A tryptophan on a helix near the C-terminus is the landmark of this site, with a glutamate, a histidine and a lysine for neighbours and a sheet alongside. It belongs to our target, the ribonuclease P protein component of Candidatus Uhrbacteria.

Here is the target sequence: MLTRPHRLTATKDIEKVWKRGHYFSTPVFGLKILRTGAPVSRFAVVAGLQVHKRAVKRNLAKRRIREALRKHIMSIAPGFDSVITARAPIVGKSYAEIEETLVWALHKVGLLI

And here is our starting antibody Fv: VH: QVQLVQSGAEVKKPGESVKVSCKASGYTYFGHRIHWVRQAPGQGLEWMGWIHIGFGKTQYNEKFKGRVTITADKSTSTAYMELSSLRSEDTAVYYCARGYPTTEYWGQGTTVTVSS VL: DIQMTQSPSSLSASVGDRVTITCKASQNIYKFLAWYQQKPGKAPKLLISSDYKLQSGVPSRFSGSGSGTDFTLTISSLQPEDFATYFCQQDRTLLRTFGQGTKVEIK

Structure prediction before any mutation:
Amino acid sequence: MLTRPHRLTATKDIEKVWKRGHYFSTPVFGLKILRTGAPVSRFAVVAGLQVHKRAVKRNLAKRRIREALRKHIMSIAPGFDSVITARAPIVGKSYAEIEETLVWALHKVGLLI
Amino acid sequence: QVQLVQSGAEVKKPGESVKVSCKASGYTYFGHRIHWVRQAPGQGLEWMGWIHIGFGKTQYNEKFKGRVTITADKSTSTAYMELSSLRSEDTAVYYCARGYPTTEYWGQGTTVTVSS
Amino acid sequence: DIQMTQSPSSLSASVGDRVTITCKASQNIYKFLAWYQQKPGKAPKLLISSDYKLQSGVPSRFSGSGSGTDFTLTISSLQPEDFATYFCQQDRTLLRTFGQGTKVEIK
Repeated sequence: MLTRPHRLTATKDIEKVWKRGHYFSTPVFGLKILRTGAPVSRFAVVAGLQVHKRAVKRNLAKRRIREALRKHIMSIAPGFDSVITARAPIVGKSYAEIEETLVWALHKVGLLI
Repeated sequence: QVQLVQSGAEVKKPGESVKVSCKASGYTYFGHRIHWVRQAPGQGLEWMGWIHIGFGKTQYNEKFKGRVTITADKSTSTAYMELSSLRSEDTAVYYCARGYPTTEYWGQGTTVTVSS
Repeated sequence: DIQMTQSPSSLSASVGDRVTITCKASQNIYKFLAWYQQKPGKAPKLLISSDYKLQSGVPSRFSGSGSGTDFTLTISSLQPEDFATYFCQQDRTLLRTFGQGTKVEIK
């Protein structure tokens, strides 16, 4: 659901975020953030087997995080690459809880403008 | 080790302005905000506003909008709070504070006394 | 704006007592509430961040609970160093809205 300019897809760029990014944890996902200085910010959303054994549950978690990002994208500061990693507790949460946690996390790390 | 060091105590007369500095040293996170909070003698904590160091964006408590100006110098990692048209009720300890993603740091406080 | 109301405004307690301080938000703030301790002449100290995470060096006798609009700070067995003023602060928005404070005094 993110528009193409906001998608972080290149393996090399994702690896840079893992190696050099600043980490912020919430109960339902982790957020790894790297300053790039680019004119737009990009996001990758990950949900591994540790989230849930069933792919349908993992895909739902990813879709909800992406939708929350899309809804708020115009309020997110440019110049960052971020990787958002779902955690198992996300499976039991409503979309509203996921959205509010994302907005709160973006506020705490200084990406919400 | 992150530290926030504020400028020294000030004594002012009504109608004057005061400018308090808050220098961050040690480790800094690019995307942080510096908040300003004051506390009058025997009173609670009152939020005044914030500045986003990286982008310079500010937001003020409406109570102080028009009298408070918050600025920053990114090269020195220093935020400033200026309060104009001082009154006796502005006598307080003024604090700066910042969050680093997993914790929070406070300056030591700056006492501003407004008396005639 | 989100308003925060603390109760009680002050309390007297003895060492070893269980102390409970409550904080009510004027609207839903989910779990995004922080607790601070302040001793005379000192800056406020963050005790418990949002999601009830104890800050480094904060004793386990401090705990937070609640969600939505009603929140509680509990000190399970009060110690001499816990006599201080405690503030809640809503952490849902960029505005830092504090409760009026609760002074904990020696009985």

The structures and binding effects you will meet are all computed predictions, with no measurements behind them. H: and L: mark the antibody's heavy and light chains, each numbered sequentially, and residues without a prefix are the target's. Each mutant is built on, and compared with, the best design so far, which we call the baseline.

We begin with H:Y29F + L:D91W. H:Tyr29 lies against His22 and Val109 and hydrogen-bonds to the Val109 backbone, while L:Asp91 hydrogen-bonds to our landmark, Trp104, and forms a salt bridge with Lys108. This mutant underperforms in silico, with no reliable pose. Both edits remove polar groups, so lost bonds are a plausible cause.

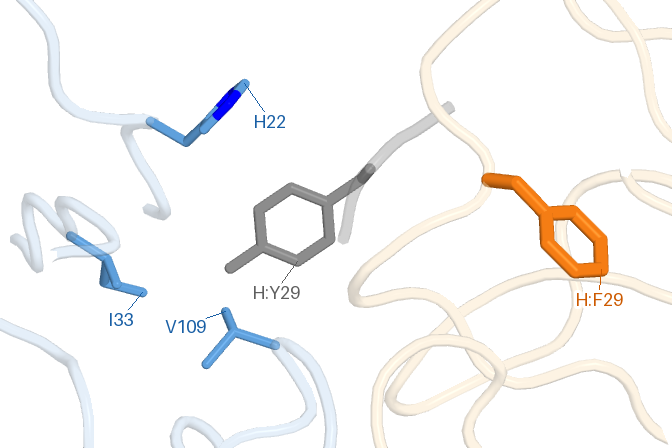
H:Y29F overlaid on the baseline pose near His22, Ile33 and Val109, with the old side chain gray, the new one orange and target residues blue. The close-ups each come from a single predicted structure, whose polar contacts are dashed; the text follows the consensus of the predictions, so the two can differ.

Now take H:H52F + H:Y100R + L:R92F. H:His52 hydrogen-bonds to the Gly110 backbone, H:Tyr100 grazes His22, and L:Arg92 pairs with Glu100. The combination is predicted to diminish binding. Its placement is uncertain, but phenylalanine can supply neither the hydrogen bond nor the salt bridge, which may explain the loss.

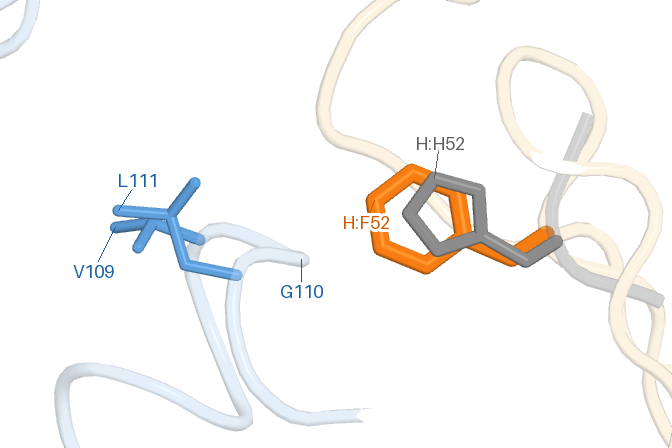
H:H52F overlaid on the baseline pose beside Val109, Gly110 and Leu111.

In H:Y29L + H:F55N + L:L94R, we revisit the tyrosine on His22 and Val109, and also replace H:Phe55, which rests on Ala77 and Pro78, and L:Leu94, which touches His107. In silico, the mutant underperforms. No dependable structure emerges, though polar side chains may be poor substitutes at those nonpolar contacts.

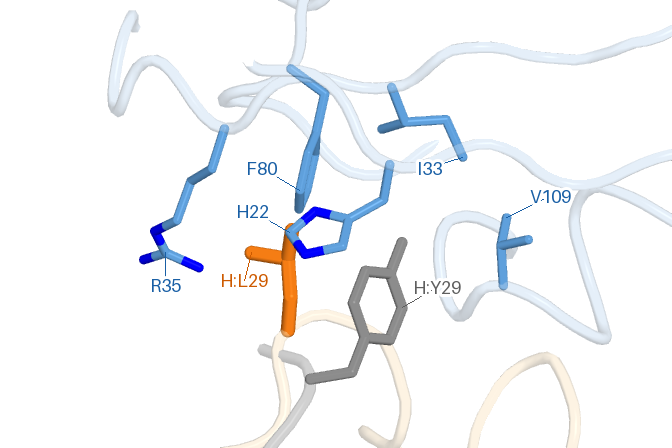
H:Y29L with His22, Ile33, Arg35, Phe80 and Val109.

L:Y30E + L:D51V + L:D91E changes only the light chain. L:Tyr30 leans on Glu100, L:Asp51 meets Pro27, and L:Asp91 holds Trp104 and Lys108. These edits are predicted to diminish binding, and the pose becomes doubtful. A glutamate beside Glu100 could be repelled, and lengthening L:Asp91 could misalign its bonds despite keeping the charge.

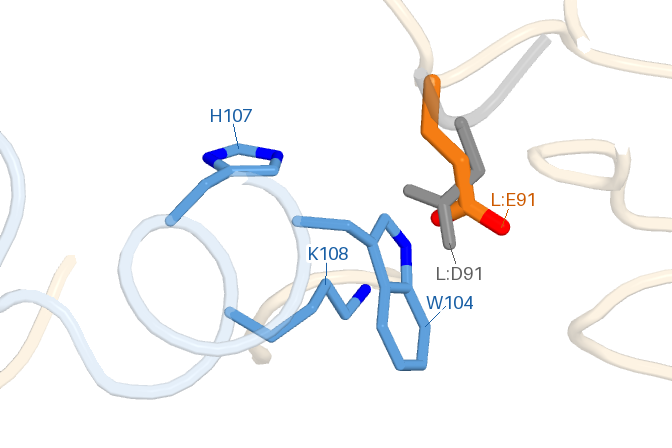
L:D91E overlaid on the baseline pose near Trp104, His107 and Lys108.

Consider H:Y29T + L:D51F, which again replaces the tyrosine on His22 and Val109 and the aspartate at Pro27. This pair outperforms the baseline in silico, and we carry both edits forward. H:Thr29 keeps the His22 contact, and L:Phe51 spans Pro27 and Trp104. Nearby, H:Phe30 picks up Val109 and H:Arg33 settles against His107. An aromatic ring plausibly suits the proline and tryptophan better than a carboxylate, although either edit could be responsible. The tyrosine's backbone bond appears dispensable.

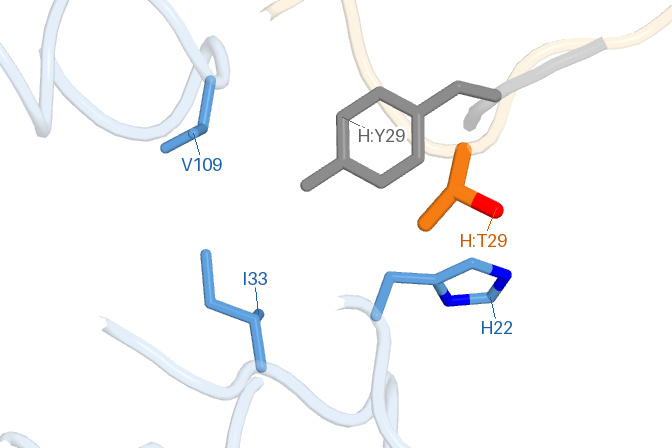
H:Y29T beside His22, Ile33 and Val109.

Next comes H:I53L + H:T102Y + L:F32L. Neither H:Ile53 nor H:Thr102 has a lasting contact, whereas L:Phe32 covers Glu100, Thr101 and Trp104. Together the edits are predicted to boost binding, so this becomes the baseline. H:Tyr102 reaches Phe24, and H:Leu53 still has no steady partner. L:Leu32 retains only Trp104, but L:Phe51 takes up Thr101, while H:Pro101 lets go of Val109. The new aromatic contact may be what pays, though nothing isolates it.

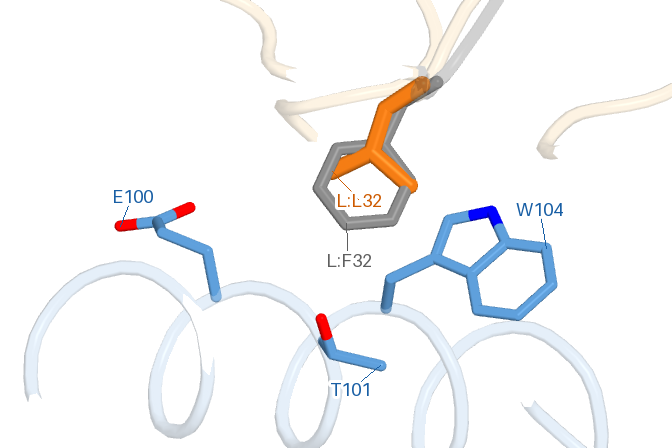
L:F32L with Glu100, Thr101 and Trp104.

What about H:H52F + H:P101L? Here H:His52 bonds to the Gly110 backbone and touches Ile113, and H:Pro101 sits on Phe24. The mutant underperforms by a wide margin in silico and cannot be placed with confidence. This is another loss involving H:H52F, which suggests the histidine's hydrogen bond matters, but removing proline may also loosen its loop.

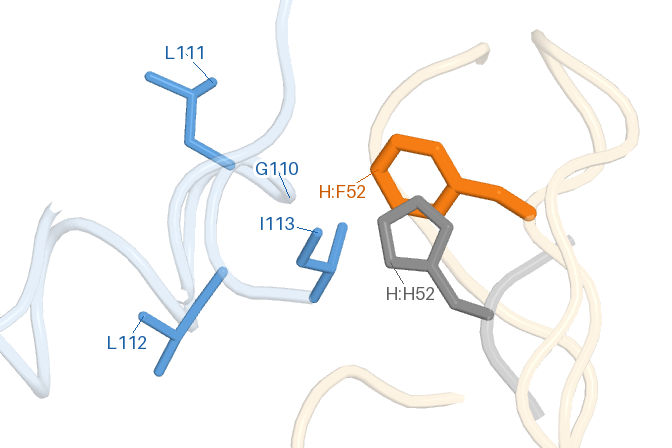
H:H52F near Gly110, Leu111, Leu112 and Ile113.

We turn to H:Y27D + H:T29Q + L:Y30N. H:Tyr27 has no steady partner by now, H:Thr29 nestles against His22 and hydrogen-bonds to it and, through its backbone, to Arg35, and L:Tyr30 lies across Glu97 and Glu100. Predicted binding is sharply diminished. Without a trustworthy pose, we can only suspect that glutamine misses threonine's short-range fit, or that asparagine covers too little of the helix.

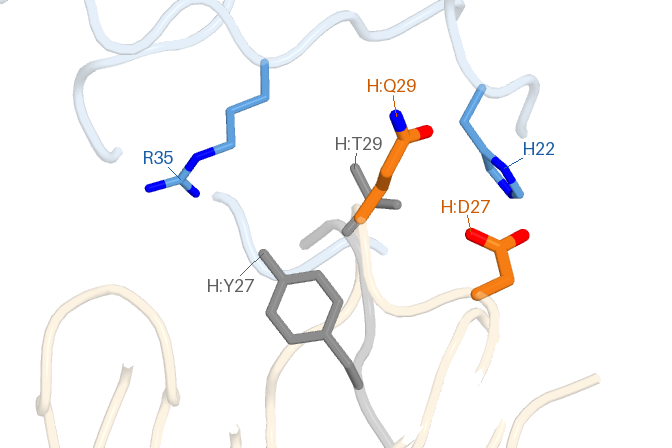
H:T29Q and H:Y27D with His22 and Arg35.

With H:G31E + H:H52G + L:S50T, we alter a glycine that skims Val109 and Gly110, the histidine at Gly110 and Ile113, and a serine against Trp104. The result badly underperforms in silico, leaving no credible pose. Glycine gives up the histidine's side chain entirely, and glutamate may bring charge too close to a nonpolar patch.

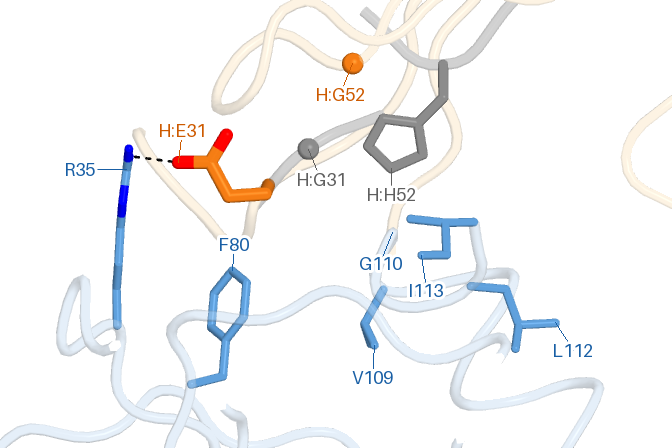
H:G31E and H:H52G among Arg35, Phe80, Val109, Gly110, Leu112 and Ile113.

Then we have H:R33Y + H:F55S + H:P101Y. H:Arg33 lies along His107 and hydrogen-bonds to it and to the Leu112 backbone. H:Phe55 covers Ala77, Pro78 and Ile113, and H:Pro101 meets Phe24. This set is predicted to diminish binding greatly, and its pose is unresolved. Serine probably leaves that hydrophobic surface bare, but with so much changed we cannot judge any edit alone.

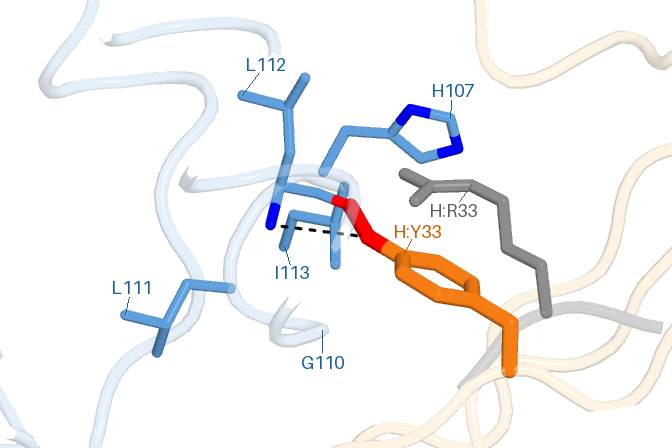
H:R33Y near His107, Gly110, Leu111, Leu112 and Ile113.

L:S50T + L:R92Q looks modest on paper. The serine touches Trp104, and the arginine both rests against Glu100 and forms a salt bridge with it. In silico, this mutant underperforms severely, with no convincing placement. Neutral glutamine cannot preserve the ion pair, and threonine's extra methyl might crowd the tryptophan, so either could be to blame.

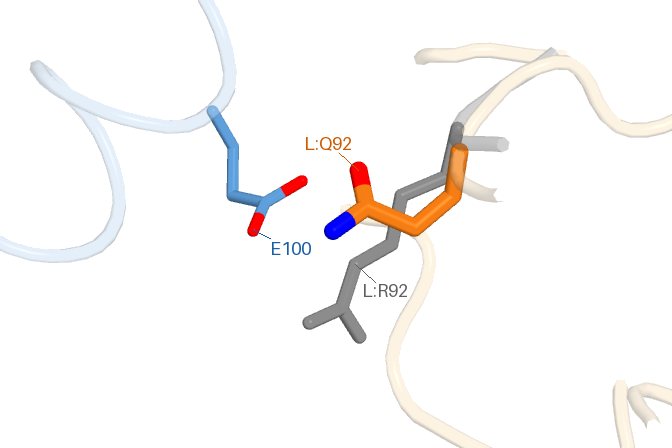
L:R92Q overlaid on the baseline pose opposite Glu100.

Now look at H:G31Q + H:R33F + H:K57R. The glycine brushes Val109 and Gly110, H:Arg33 bonds to His107 and Leu112, and H:Lys57 lies on Ile113 and bonds to its backbone. Here the edits are predicted to diminish binding substantially. The pose shifts: H:Phe33 finds no stable contact, H:Arg57 just reaches Pro78, and H:Gln31 only skims Arg35, Phe80, Val109 and Gly110. H:Phe30 also loses Ile33 and Phe80. Giving up the bonds to the target's C-terminal stretch probably lets the antibody slip.

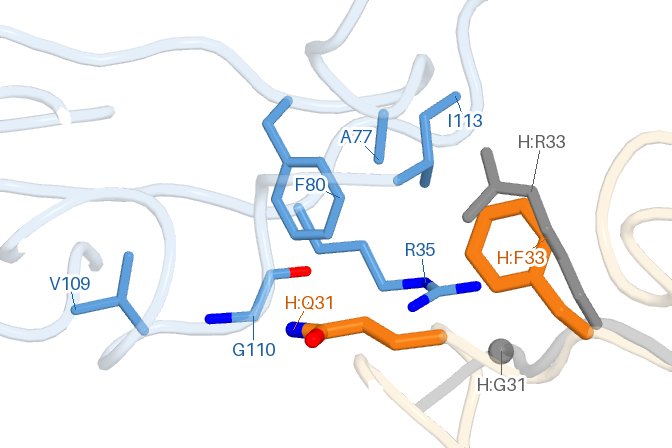
H:R33F and H:G31Q, with the old binder overlaid on the new pose, near Arg35, Ala77, Phe80, Val109, Gly110 and Ile113.

H:F55L + H:P101V + H:Y102H replaces the ring on Ala77, Pro78 and Ile113, along with the proline and tyrosine that share Phe24. Against the baseline, it underperforms in silico. H:Leu55 keeps only Ile113, H:Val101 stays on Phe24, and H:His102 touches Trp104 instead. The smaller side chains at H:55 and H:102 seem to cover less nonpolar surface.

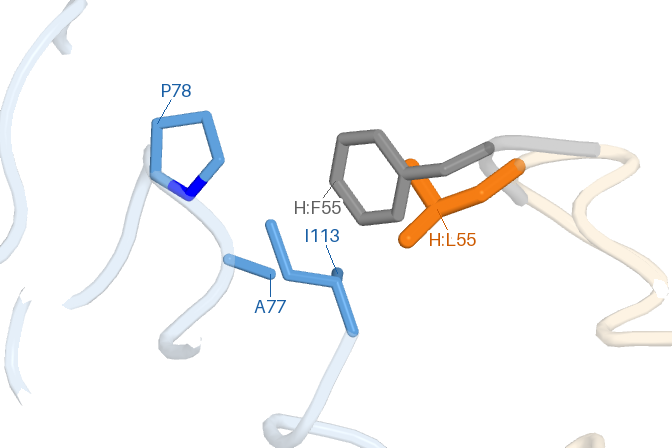
H:F55L with Ala77, Pro78 and Ile113.

Back on the light chain, we try L:Y30N + L:F51W + L:K53R. L:Tyr30 covers Glu97 and Glu100, L:Phe51 fits against Pro27, Thr101 and Trp104, and L:Lys53 has no regular contact. The mutant is predicted to diminish binding markedly, and its pose is unreliable. Losing the tyrosine ring again accompanies a setback, though tryptophan may also be too bulky for L:51.

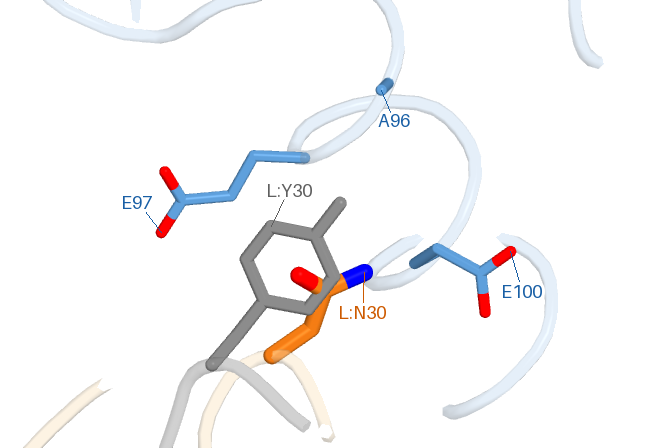
L:Y30N overlaid on the baseline pose near Ala96, Glu97 and Glu100.

Take H:G31F + H:R33Y + H:G99E. H:Gly31 hardly reaches Val109 and Gly110, H:Arg33 bonds to His107 and Leu112, and H:Gly99 has no steady contact. This mutant outperforms the baseline in silico and replaces it. H:Phe31 fills a patch lined by His22, Ile33, Phe80, Val109 and Leu111. H:Tyr33 hydrogen-bonds to the His107 and Gly110 backbones and lies against Lys108 and Gly110. H:Glu99 forms a salt bridge with Lys108, which H:Pro101 now touches too. In exchange, H:Phe30 releases His22 and Ile33, and L:Phe51 releases Thr101.

Hydrophobic burial and charge pairing could both contribute. Notice that H:R33Y appeared earlier in a heavy loss, so its companions evidently matter.

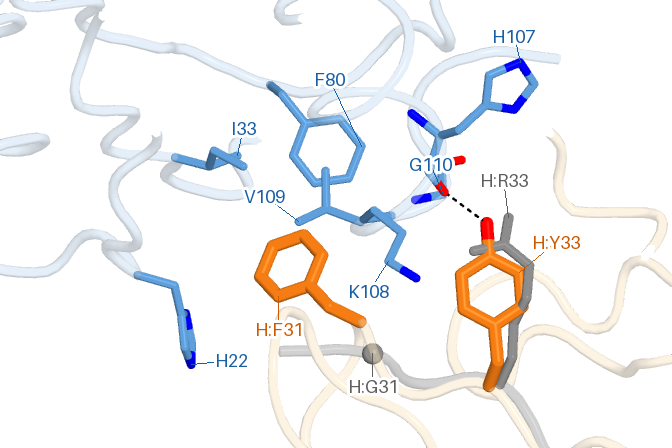
H:R33Y and H:G31F, with the old binder overlaid on the new pose, among His22, Ile33, Phe80, His107, Lys108, Val109 and Gly110.

We move on to H:G54D + H:P101L + L:K31S. H:Gly54 and L:Lys31 have no persistent contacts, while H:Pro101 touches Phe24 and Lys108. Predicted binding is essentially unchanged, so the baseline stays. H:Asp54 pairs with Arg35, H:Leu101 meets Phe24 and Val109 and makes a backbone-to-backbone bond with Lys108, and L:Ser31 remains unengaged. Elsewhere, H:Phe30 regains His22, H:Glu99 touches His107, and H:Tyr102 bonds to Ser25. The contacts do not explain why nothing is gained. Leucine is tolerated in this setting, which points tentatively to H:H52F in their earlier joint loss.

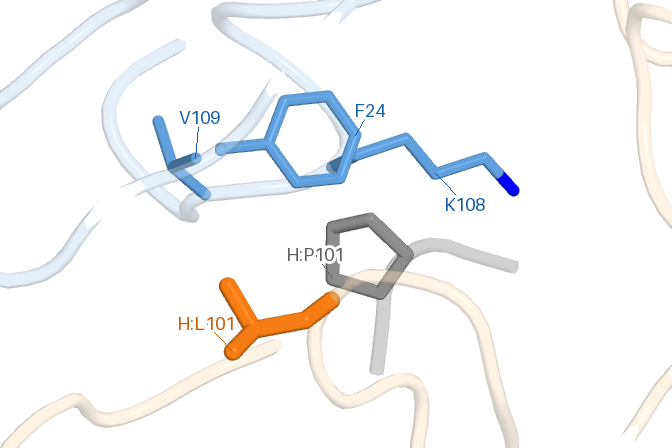
H:P101L beside Phe24, Lys108 and Val109.

The best design overall therefore carries H:Y29T + H:G31F + H:R33Y + H:I53L + H:G99E + H:T102Y + L:F32L + L:D51F. It far outperforms the start in silico, and its interface is predicted with confidence.

Its sequence is: VH: QVQLVQSGAEVKKPGESVKVSCKASGYTTFFHYIHWVRQAPGQGLEWMGWIHLGFGKTQYNEKFKGRVTITADKSTSTAYMELSSLRSEDTAVYYCAREYPYTEYWGQGTTVTVSS VL: DIQMTQSPSSLSASVGDRVTITCKASQNIYKLLAWYQQKPGKAPKLLISSFYKLQSGVPSRFSGSGSGTDFTLTISSLQPEDFATYFCQQDRTLLRTFGQGTKVEIK

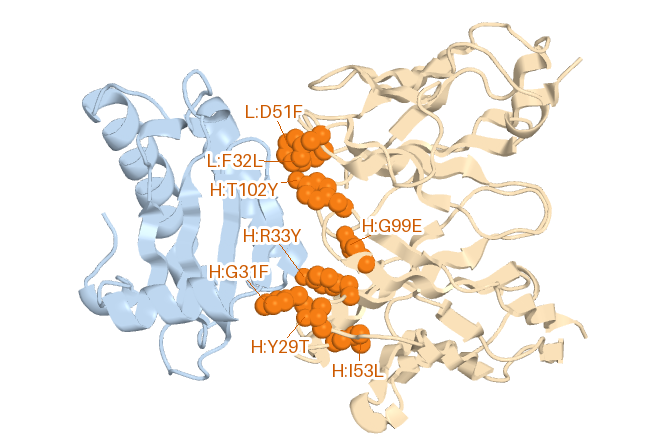
The whole final complex, with the target pale blue, the binder pale orange and side chains that differ from the start as orange spheres.

So what does this target want? Remembering that the edits always came in groups, the predictions favor surrounding Trp104 with phenylalanine at L:51, leucine at L:32, a small serine at L:50 and tyrosine at H:102. On the neighbouring hydrophobic surface, they favor phenylalanines at H:30, H:31 and H:55, all meeting Phe80, with H:31 reaching Ile33, Val109 and Leu111.

They also favor complementary charges, with L:Asp91 and H:Glu99 for Lys108 and L:Arg92 for Glu100, beside the ring of L:Tyr30. The exposed backbone from His107 to Gly110 suits hydrogen-bonding side chains, here H:Tyr33 and H:His52, while H:Lys57 rests on Ile113.

The changes to avoid are those that recur among the predicted losses: shrinking H:Phe55 or L:Tyr30, replacing H:His52 or L:Asp91, neutralizing L:Arg92, enlarging L:Ser50, and putting a long polar side chain at H:31.